# Tuning a nanobody against glutaredoxin

Target, glutaredoxin: MSIRRSTSLQCENHSPDFEQETPSATKERIDALVKGNPVLLFMKGNKLFPQCGFSNTAVQILTTYNIDFETVDVLSDEAIRQGVKDYSQWPTIPQLYVAGEFVGGCDIMIEEYQNGNLAETIEKAKADMM

Starting nanobody, numbered sequentially along the chain: QLQLVETGGGLVKPGGSLRLSCVVSGFTISKHIMAWVRQAPGKELEWVSSIVVVLGTTYYEDSVKGRFTISTDNAKNTLYLQMSSLKPEDTAVYYCARLEEGDDGEYYAHWGQGTQVTVSS

The two are predicted to dock like this:
Amino acid sequence: MSIRRSTSLQCENHSPDFEQETPSATKERIDALVKGNPVLLFMKGNKLFPQCGFSNTAVQILTTYNIDFETVDVLSDEAIRQGVKDYSQWPTIPQLYVAGEFVGGCDIMIEEYQNGNLAETIEKAKADMM
Amino acid sequence: QLQLVETGGGLVKPGGSLRLSCVVSGFTISKHIMAWVRQAPGKELEWVSSIVVVLGTTYYEDSVKGRFTISTDNAKNTLYLQMSSLKPEDTAVYYCARLEEGDDGEYYAHWGQGTQVTVSS
């Protein structure tokens, strides 16, 4: 039995405000964010106020590494919310990017945290920035 | 074959305690976010508590904070809910579930059959 707990419906950021940004312009904005931030998390909410359990889990995992990371609240930017799913070919939020490369969503982050690979990926990205 | 089996419910007086158990087979709970949810007669499903098993981080609905404790025994692949200071409004069928992220939001997947908790004088 699967019952939907729809926390994203509370965000109500689906009504068009007639923004005219094209999909290619949205892709450019996402690419700039991904390449401009060594550790970047697209999430629902922000670090202080995550808006769903998976986004909160992603923040908590990253916080264990005692690193600076940047977040993008997709609930405040519908173009990015849809565009990042196409950019990564991953259908859900959150999405983690490290050193410009897509790592995965929350389920992948949990697995890579447990096996130590995520720590290694982050340390490698930090070393490459030096 | 995925299976979640809840046990430990029963009839208890207000102020009493119960410990619910959820034995899981077919997947490893430490790879997931696990939850307890409940449904009182004639009411909608209500989230009670969640645990990010790998981190040990716990979350509680406001009405149960300080009274309920979620925990796991990963070696037994088992989820627990320790309930104390029970109130009549805690009367419900309690389910354990795996939380999943969908396109439009979070949902509870892979439910057990539930266990009845009745709190009455």
């Amino acid at each position: 039995m699967s019952i939907r707990r729809s926390t994203s419906l509370q965000c109500e950021n689906h009504s068009p405000d007639f923004e005219q940004e094209t999909p290619s312009a949205t892709k450019e904005r996402i690419d700039a964010l991904v390449k401009g931030n060594p550790v970047l998390l697209f999430m629902k909410g922000n670090k202080l106020f995550p808006q769903c359990g998976f986004s909160n889990t992603a923040v908590q995992i990253l916080t264990t590494y005692n690193i600076d990371f940047e977040t993008v609240d997709v609930l405040s930017d519908e173009a990015i919310r849809q565009g990042v799913k196409d950019y990564s070919q991953w259908p859900t939020i959150p999405q983690l990017y490290v050193a410009g490369e897509f790592v995965g969503g929350c389920d992948i982050m949990i697995e890579e945290y447990q096996n130590g690979n995520l720590a290694e990926t982050i340390e490698k990205a930090k070393a490459d920035m030096m | 074959q995925l299976q979640l089996v809840e046990t430990g419910g029963g009839l208890v007086k207000p102020g009493g305690s119960l410990r619910l158990s959820c034995v899981v087979s077919g997947f490893t709970i430490s790879k997931h976010i696990m939850a307890w949810v409940r449904q009182a007669p004639g009411k909608e499903l209500e989230w009670v508590s969640s645990i990010v098993v790998v981190l040990g981080t716990t979350y509680y609905e406001d009405s149960v904070k300080g009274r309920f404790t979620i925990s796991t025994d990963n070696a037994k692949n088992t989820l627990y809910l320790q309930m104390s200071s029970l109130k009549p409004e805690d009367t419900a069928v309690y389910y354990c579930a795996r939380l999943e992220e969908g396109d439009d939001g979070e949902y509870y997947a892979h439910w057990g059959q539930g266990t009845q908790v009745t709190v009455s004088s």

All structures and binding effects described here come from computation, not measurement.

## 1. What does L99E do in CDR3?

Result: The substitution is predicted to improve binding, and this mutant becomes the baseline, the best design so far. Glutamate rests against target F54, as leucine did. The pose shifts, and binder Y59 and E106 give up contacts, so the gain has no obvious explanation.

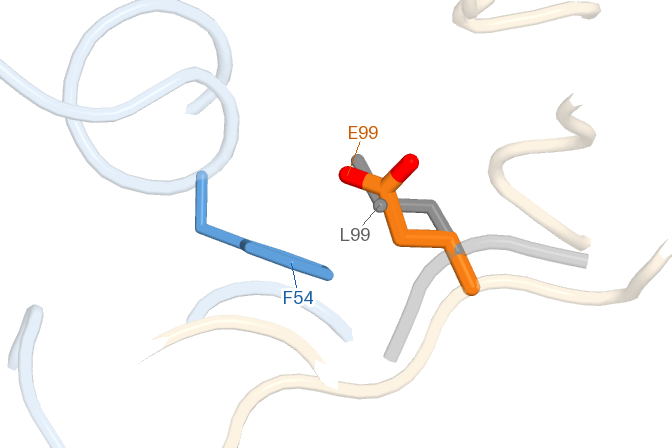
L99E beside target F54, with the old side chain in gray, the new one in orange and the target in blue. Throughout, dashed lines are the polar contacts of just the one model drawn; some don't hold up in repeat predictions, and the text doesn't count them.

## 2. Does E100A in CDR3 make a difference?

Result: Computed binding holds about level, and the baseline stays. Both side chains only graze target F54, which may be why the charge matters little. Binder D103 loses its bonds to target R81 and K85 at no apparent net cost.

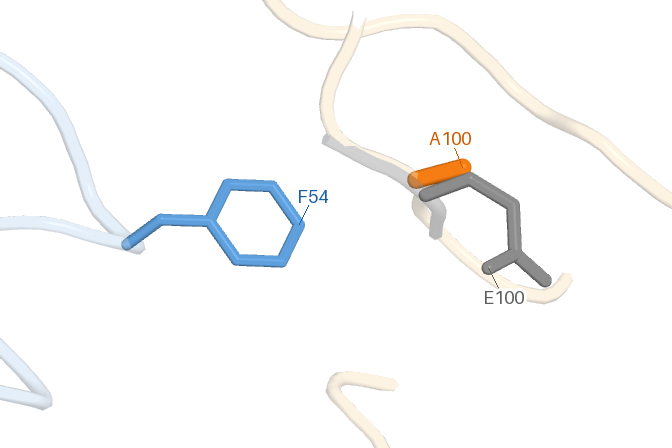
E100A near target F54.

## 3. What if K31L in CDR1 accompanies E100A?

Result: The pair outperforms the baseline in silico, and both substitutions are kept. E100A alone was neutral, which points to K31L or the combination. Yet leucine, like lysine, only skims target I110 and Q114, now along with E111. The benefit may be indirect: binder W47 meets target S6, and binder E106 regains target C52 and G53, although binder S30 and D103 lose bonds.

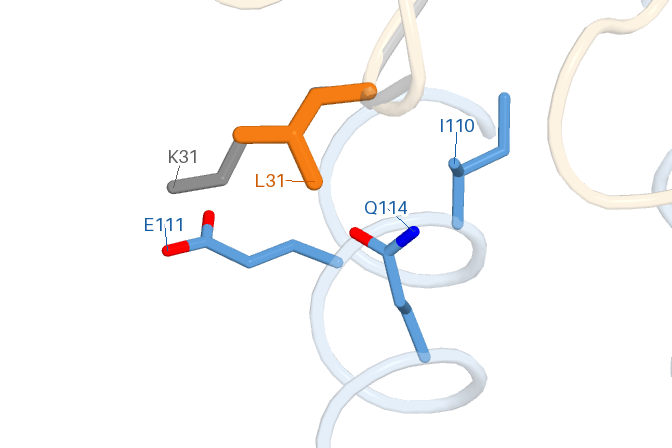
K31L near target I110, E111 and Q114, with the old binder laid onto the new pose.

## 4. How do E101W and G102T fare in CDR3?

Result: This mutant is far less likely to bind, by the model, and is dropped. Binder E101 lay against target F54 and T92, hydrogen-bonding to the latter, while binder G102 brushed T92. The mutant cannot be placed reliably, so crowding by the larger side chains is only a guess.

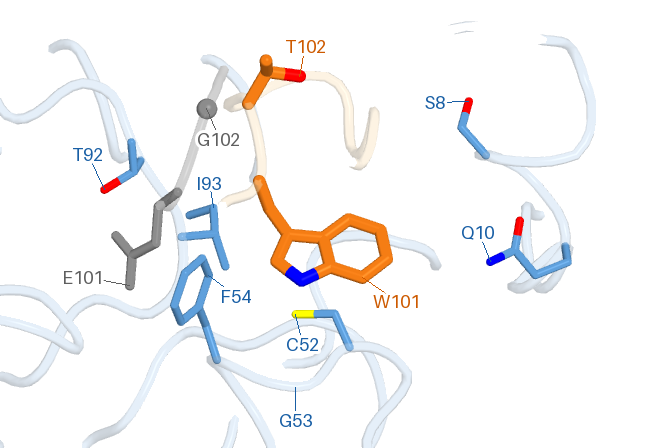
E101W and G102T with target residues including C52, F54, T92 and I93.

## 5. What comes of T57L in CDR2 with D103Y, Y107E and A109Y in CDR3?

Result: Computed binding goes up sharply, and all four substitutions enter the baseline. In a shifted pose, binder L57 trades threonine's hydrogen bond to target Q60 for packing across target T57 and Q60. Binder Y103 lies against target K85 and P91 and hydrogen-bonds to K85, where aspartate hardly reached.

Binder E107 meets target F54, whereas the tyrosine had no steady partner; binder position 109 still has none. Better surface coverage plausibly helps, but no single substitution can take the credit.

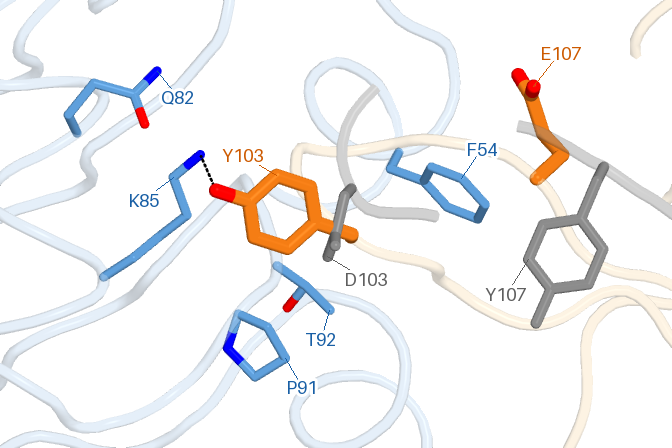
D103Y and Y107E with target F54, Q82, K85, P91 and T92.

## 6. Does Y108I in CDR3 change anything?

Result: The mutant is expected to be a stronger binder and becomes the baseline. Neither side chain holds a steady target contact. Elsewhere, binder V37, W47 and Y59 pick up target I3, T7 and L9, respectively, so isoleucine may indirectly help the target's N-terminal stretch settle against the nanobody.

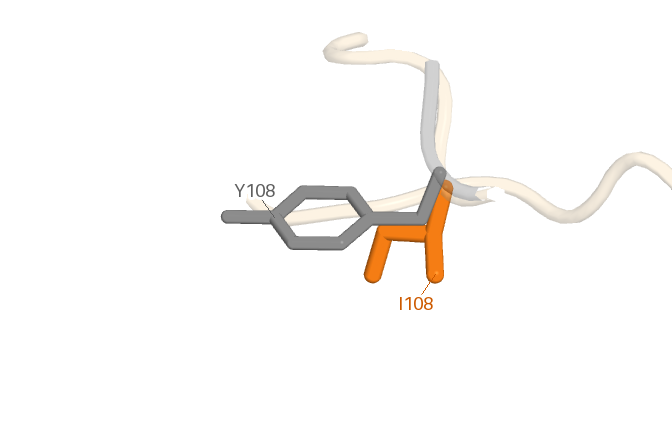
Y108I, with the old binder laid onto the new pose and no target residue close enough to draw.

## 7. What happens with D104Q and G105H in CDR3?

Result: Together they are predicted to impair binding severely, and neither is kept. Binder D104 formed salt bridges with target R81 and K85 and backbone hydrogen bonds with target K44 and P91. Binder G105 lightly touched the surface around target C52 and F54. No trustworthy pose emerges for the mutant, but lost charge and added bulk are both plausible causes.

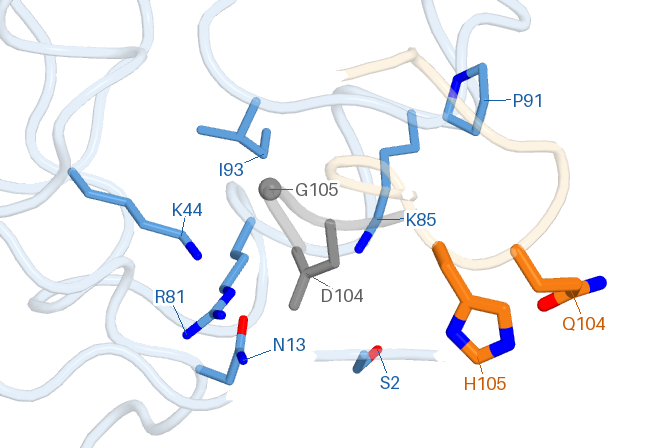
D104Q and G105H laid onto the earlier pose, near target K44, R81, K85 and P91.

## 8. How does V52N play out in CDR2?

Result: Computed binding goes down steeply, so valine stays. It nestled against target T57 and I110, which asparagine scarcely touches. The pose shifts, and binder V37, W47 and L57 lose packing. A polar amide seems a poor replacement for a branched hydrocarbon here.

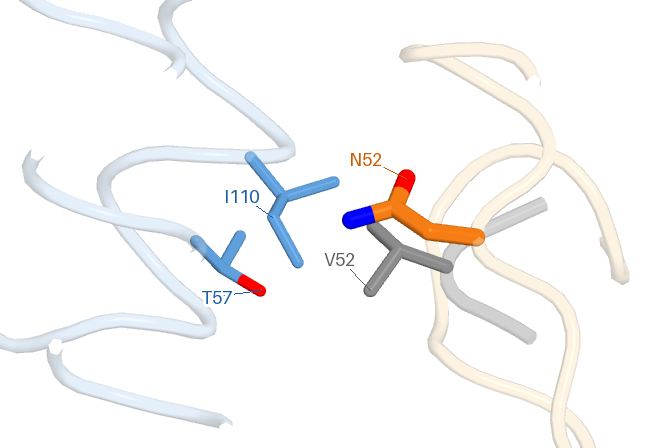
V52N beside target T57 and I110.

## 9. What is the effect of G105P in CDR3?

Result: The mutant underperforms badly in silico and is set aside. Glycine sat near target K44, C52 and F54, whereas proline ends up grazing target M1, I3 and R5, and contacts along the N-terminal stretch reshuffle. The loop may need a backbone shape that glycine allows and proline's ring forbids.

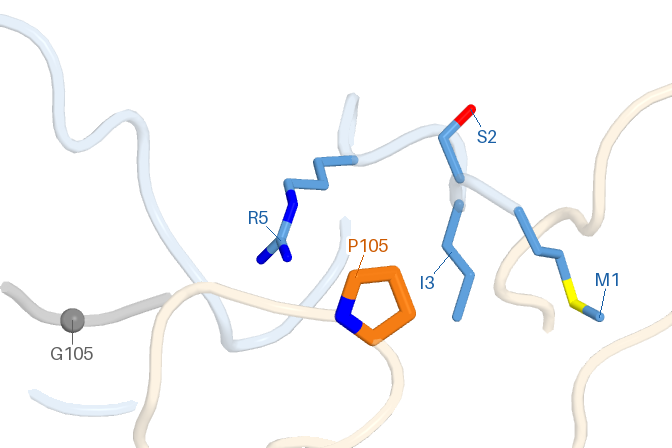
G105P near target M1, S2, I3 and R5, with the old binder laid onto the new pose.

## 10. What does E101H do in CDR3?

Result: A much weaker binder is expected, and the baseline stands. Histidine still lies against target F54 and T92, but lacks glutamate's packing and hydrogen bonds at target C106 and D107. Those bonds to the target backbone probably outweigh any repulsion between glutamate and D107. The earlier tryptophan mutant fits this reading too.

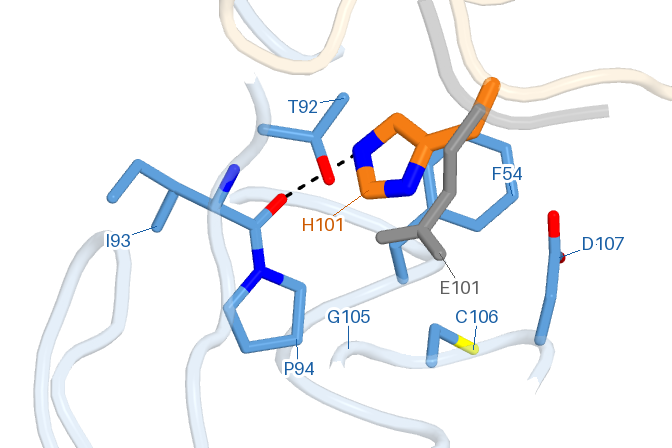
E101H with target residues including F54, T92, C106 and D107.

## 11. Does a positive charge from A100R in CDR3 matter?

Result: By the model, the mutant is about as likely to bind as the baseline, which keeps alanine. Both side chains merely brush target F54 and D107. Arginine forms no salt bridge with that aspartate, so a nearby opposite charge appears not to be enough.

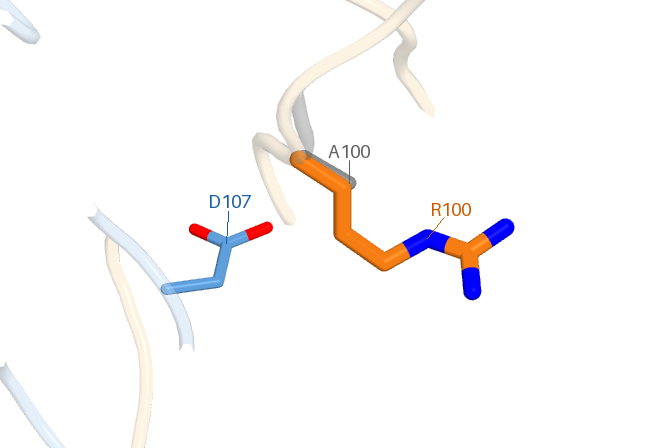
A100R near target D107.

## 12. What about I33R in CDR1 with Y103Q, G105E and Y109L in CDR3?

Result: The set is predicted to impair binding greatly and is discarded. The new contacts look attractive: binder E105 forms salt bridges with target K44, R81 and K85, and binder R33 hydrogen-bonds to target G53 and T57.

However, the pose shifts, and binder positions 33 and 52 both lose target I110. Binder Q103 loses target K85, and binder L109 lacks tyrosine's hydrogen bond to target R5. These losses may outweigh the gains, though the blame cannot be assigned to one substitution.

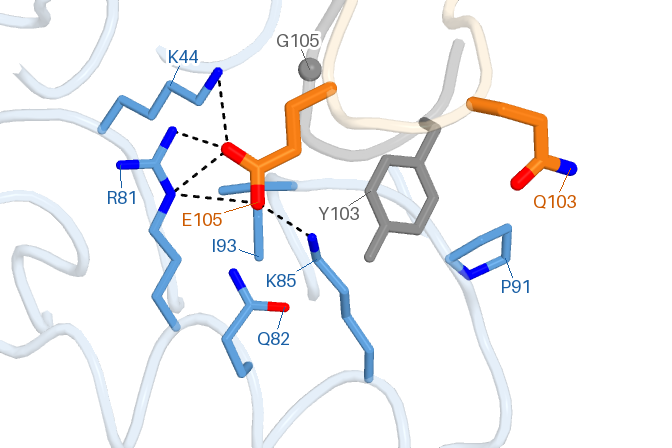
G105E and Y103Q with target K44, R81, Q82, K85, P91 and I93.

## 13. How does V52H fare in CDR2?

Result: It underperforms the baseline by a wide margin in silico, and valine remains. Histidine keeps target T57 but loses target I110, as does binder I33. Together with V52N, this suggests that the site suits a compact, nonpolar side chain.

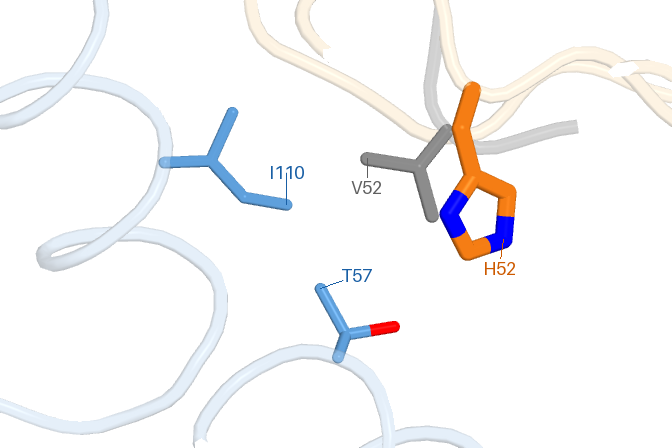
V52H beside target T57 and I110.

## 14. What follows from L31K, L57T, E107S and Y109A across the three CDRs?

Result: Computed binding falls a long way, and none is carried forward. Binder K31 loosens its hold on target Q114, and binder T57 swaps leucine's packing for a hydrogen bond to target Q60. Binder S107 keeps target F54 but loses target C11 and the salt bridge to target R5. Binder A109 gives up the packing on target I3 and the hydrogen bond to R5 that tyrosine makes in the baseline. A looser grip on the N-terminal stretch may contribute, but the effects are not separated.

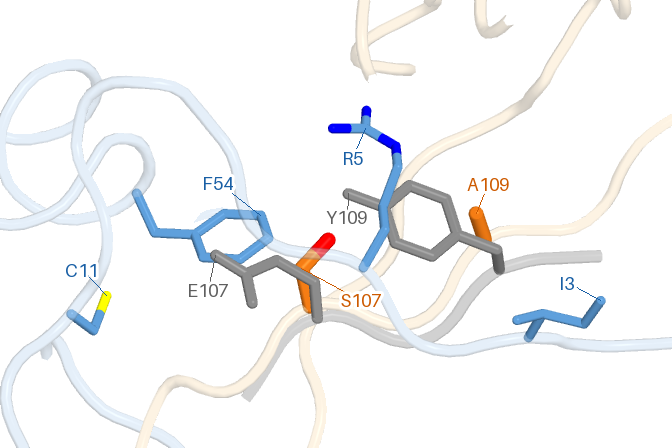
E107S and Y109A with target I3, R5, C11 and F54.

## 15. Does the larger ring of Y103W in CDR3 make a difference?

Result: Predicted binding is essentially unchanged, so tyrosine stays. Tryptophan still leans on target K85 but no longer on P91, and binder W111 loses target M1. Either aromatic ring seems able to cover the lysine's hydrocarbon stem.

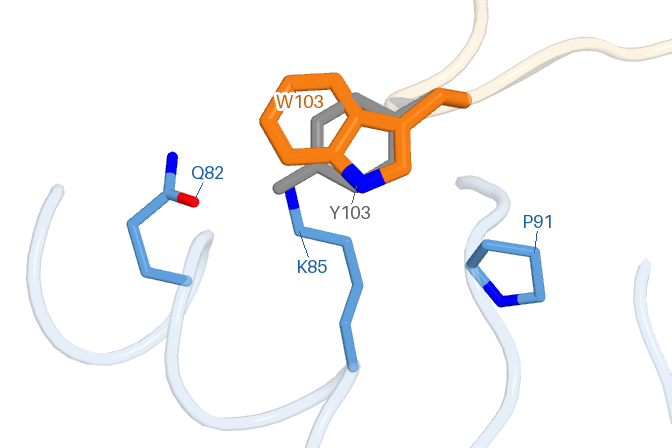
Y103W with target Q82, K85 and P91.

## 16. What happens with D104S in CDR3?

Result: The model finds this mutant much less likely to bind, and it is not kept. Serine holds no steady contact, forfeiting the salt bridges to target R81 and K85 and the backbone bonds to target K44 and P91. Binder E101 also loses target C106. Aspartate's charge probably anchors the loop, consistent with the mutant containing D104Q.

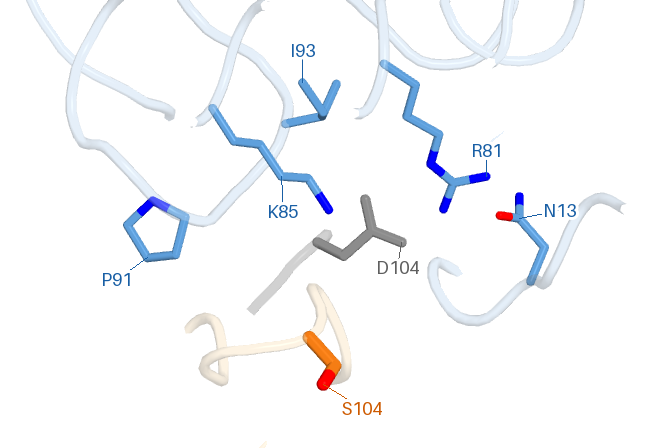
D104S with target N13, R81, K85, P91 and I93.

## What does glutaredoxin want from a binder?

The best design overall is mutant 6, carrying K31L, T57L, L99E, E100A, D103Y, Y107E, Y108I and A109Y. It is expected to be a far stronger binder than the start, and its interface is modelled with confidence.

Final sequence: QLQLVETGGGLVKPGGSLRLSCVVSGFTISLHIMAWVRQAPGKELEWVSSIVVVLGLTYYEDSVKGRFTISTDNAKNTLYLQMSSLKPEDTAVYYCAREAEGYDGEEIYHWGQGTQVTVSS

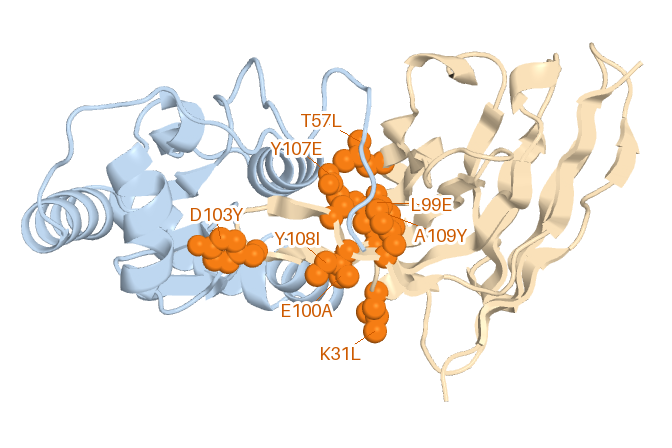
The final complex, with the target in pale blue, the binder in pale orange and the substituted side chains as orange spheres.

The predictions favor precisely placed acids in CDR3: binder D104 against target R81 and K85, and binder E101 at the backbone of target C106 and D107. In CDR2, they favor compact, nonpolar V52 against target T57 and I110.

With less direct evidence, they support binder L57 on target T57 and Q60, and an aromatic residue at binder position 103 over target K85. Binder E99 and E107 both engage target R5 and F54, while binder Y109 and the framework hold the target's N-terminal stretch, perhaps helped by binder I108.

Binder position 100 tolerates acidic, small or basic side chains. The predictions argue against polar replacements at binder position 52, removing the acids at 101 or 104, and replacing glycine at 105, most clearly with proline.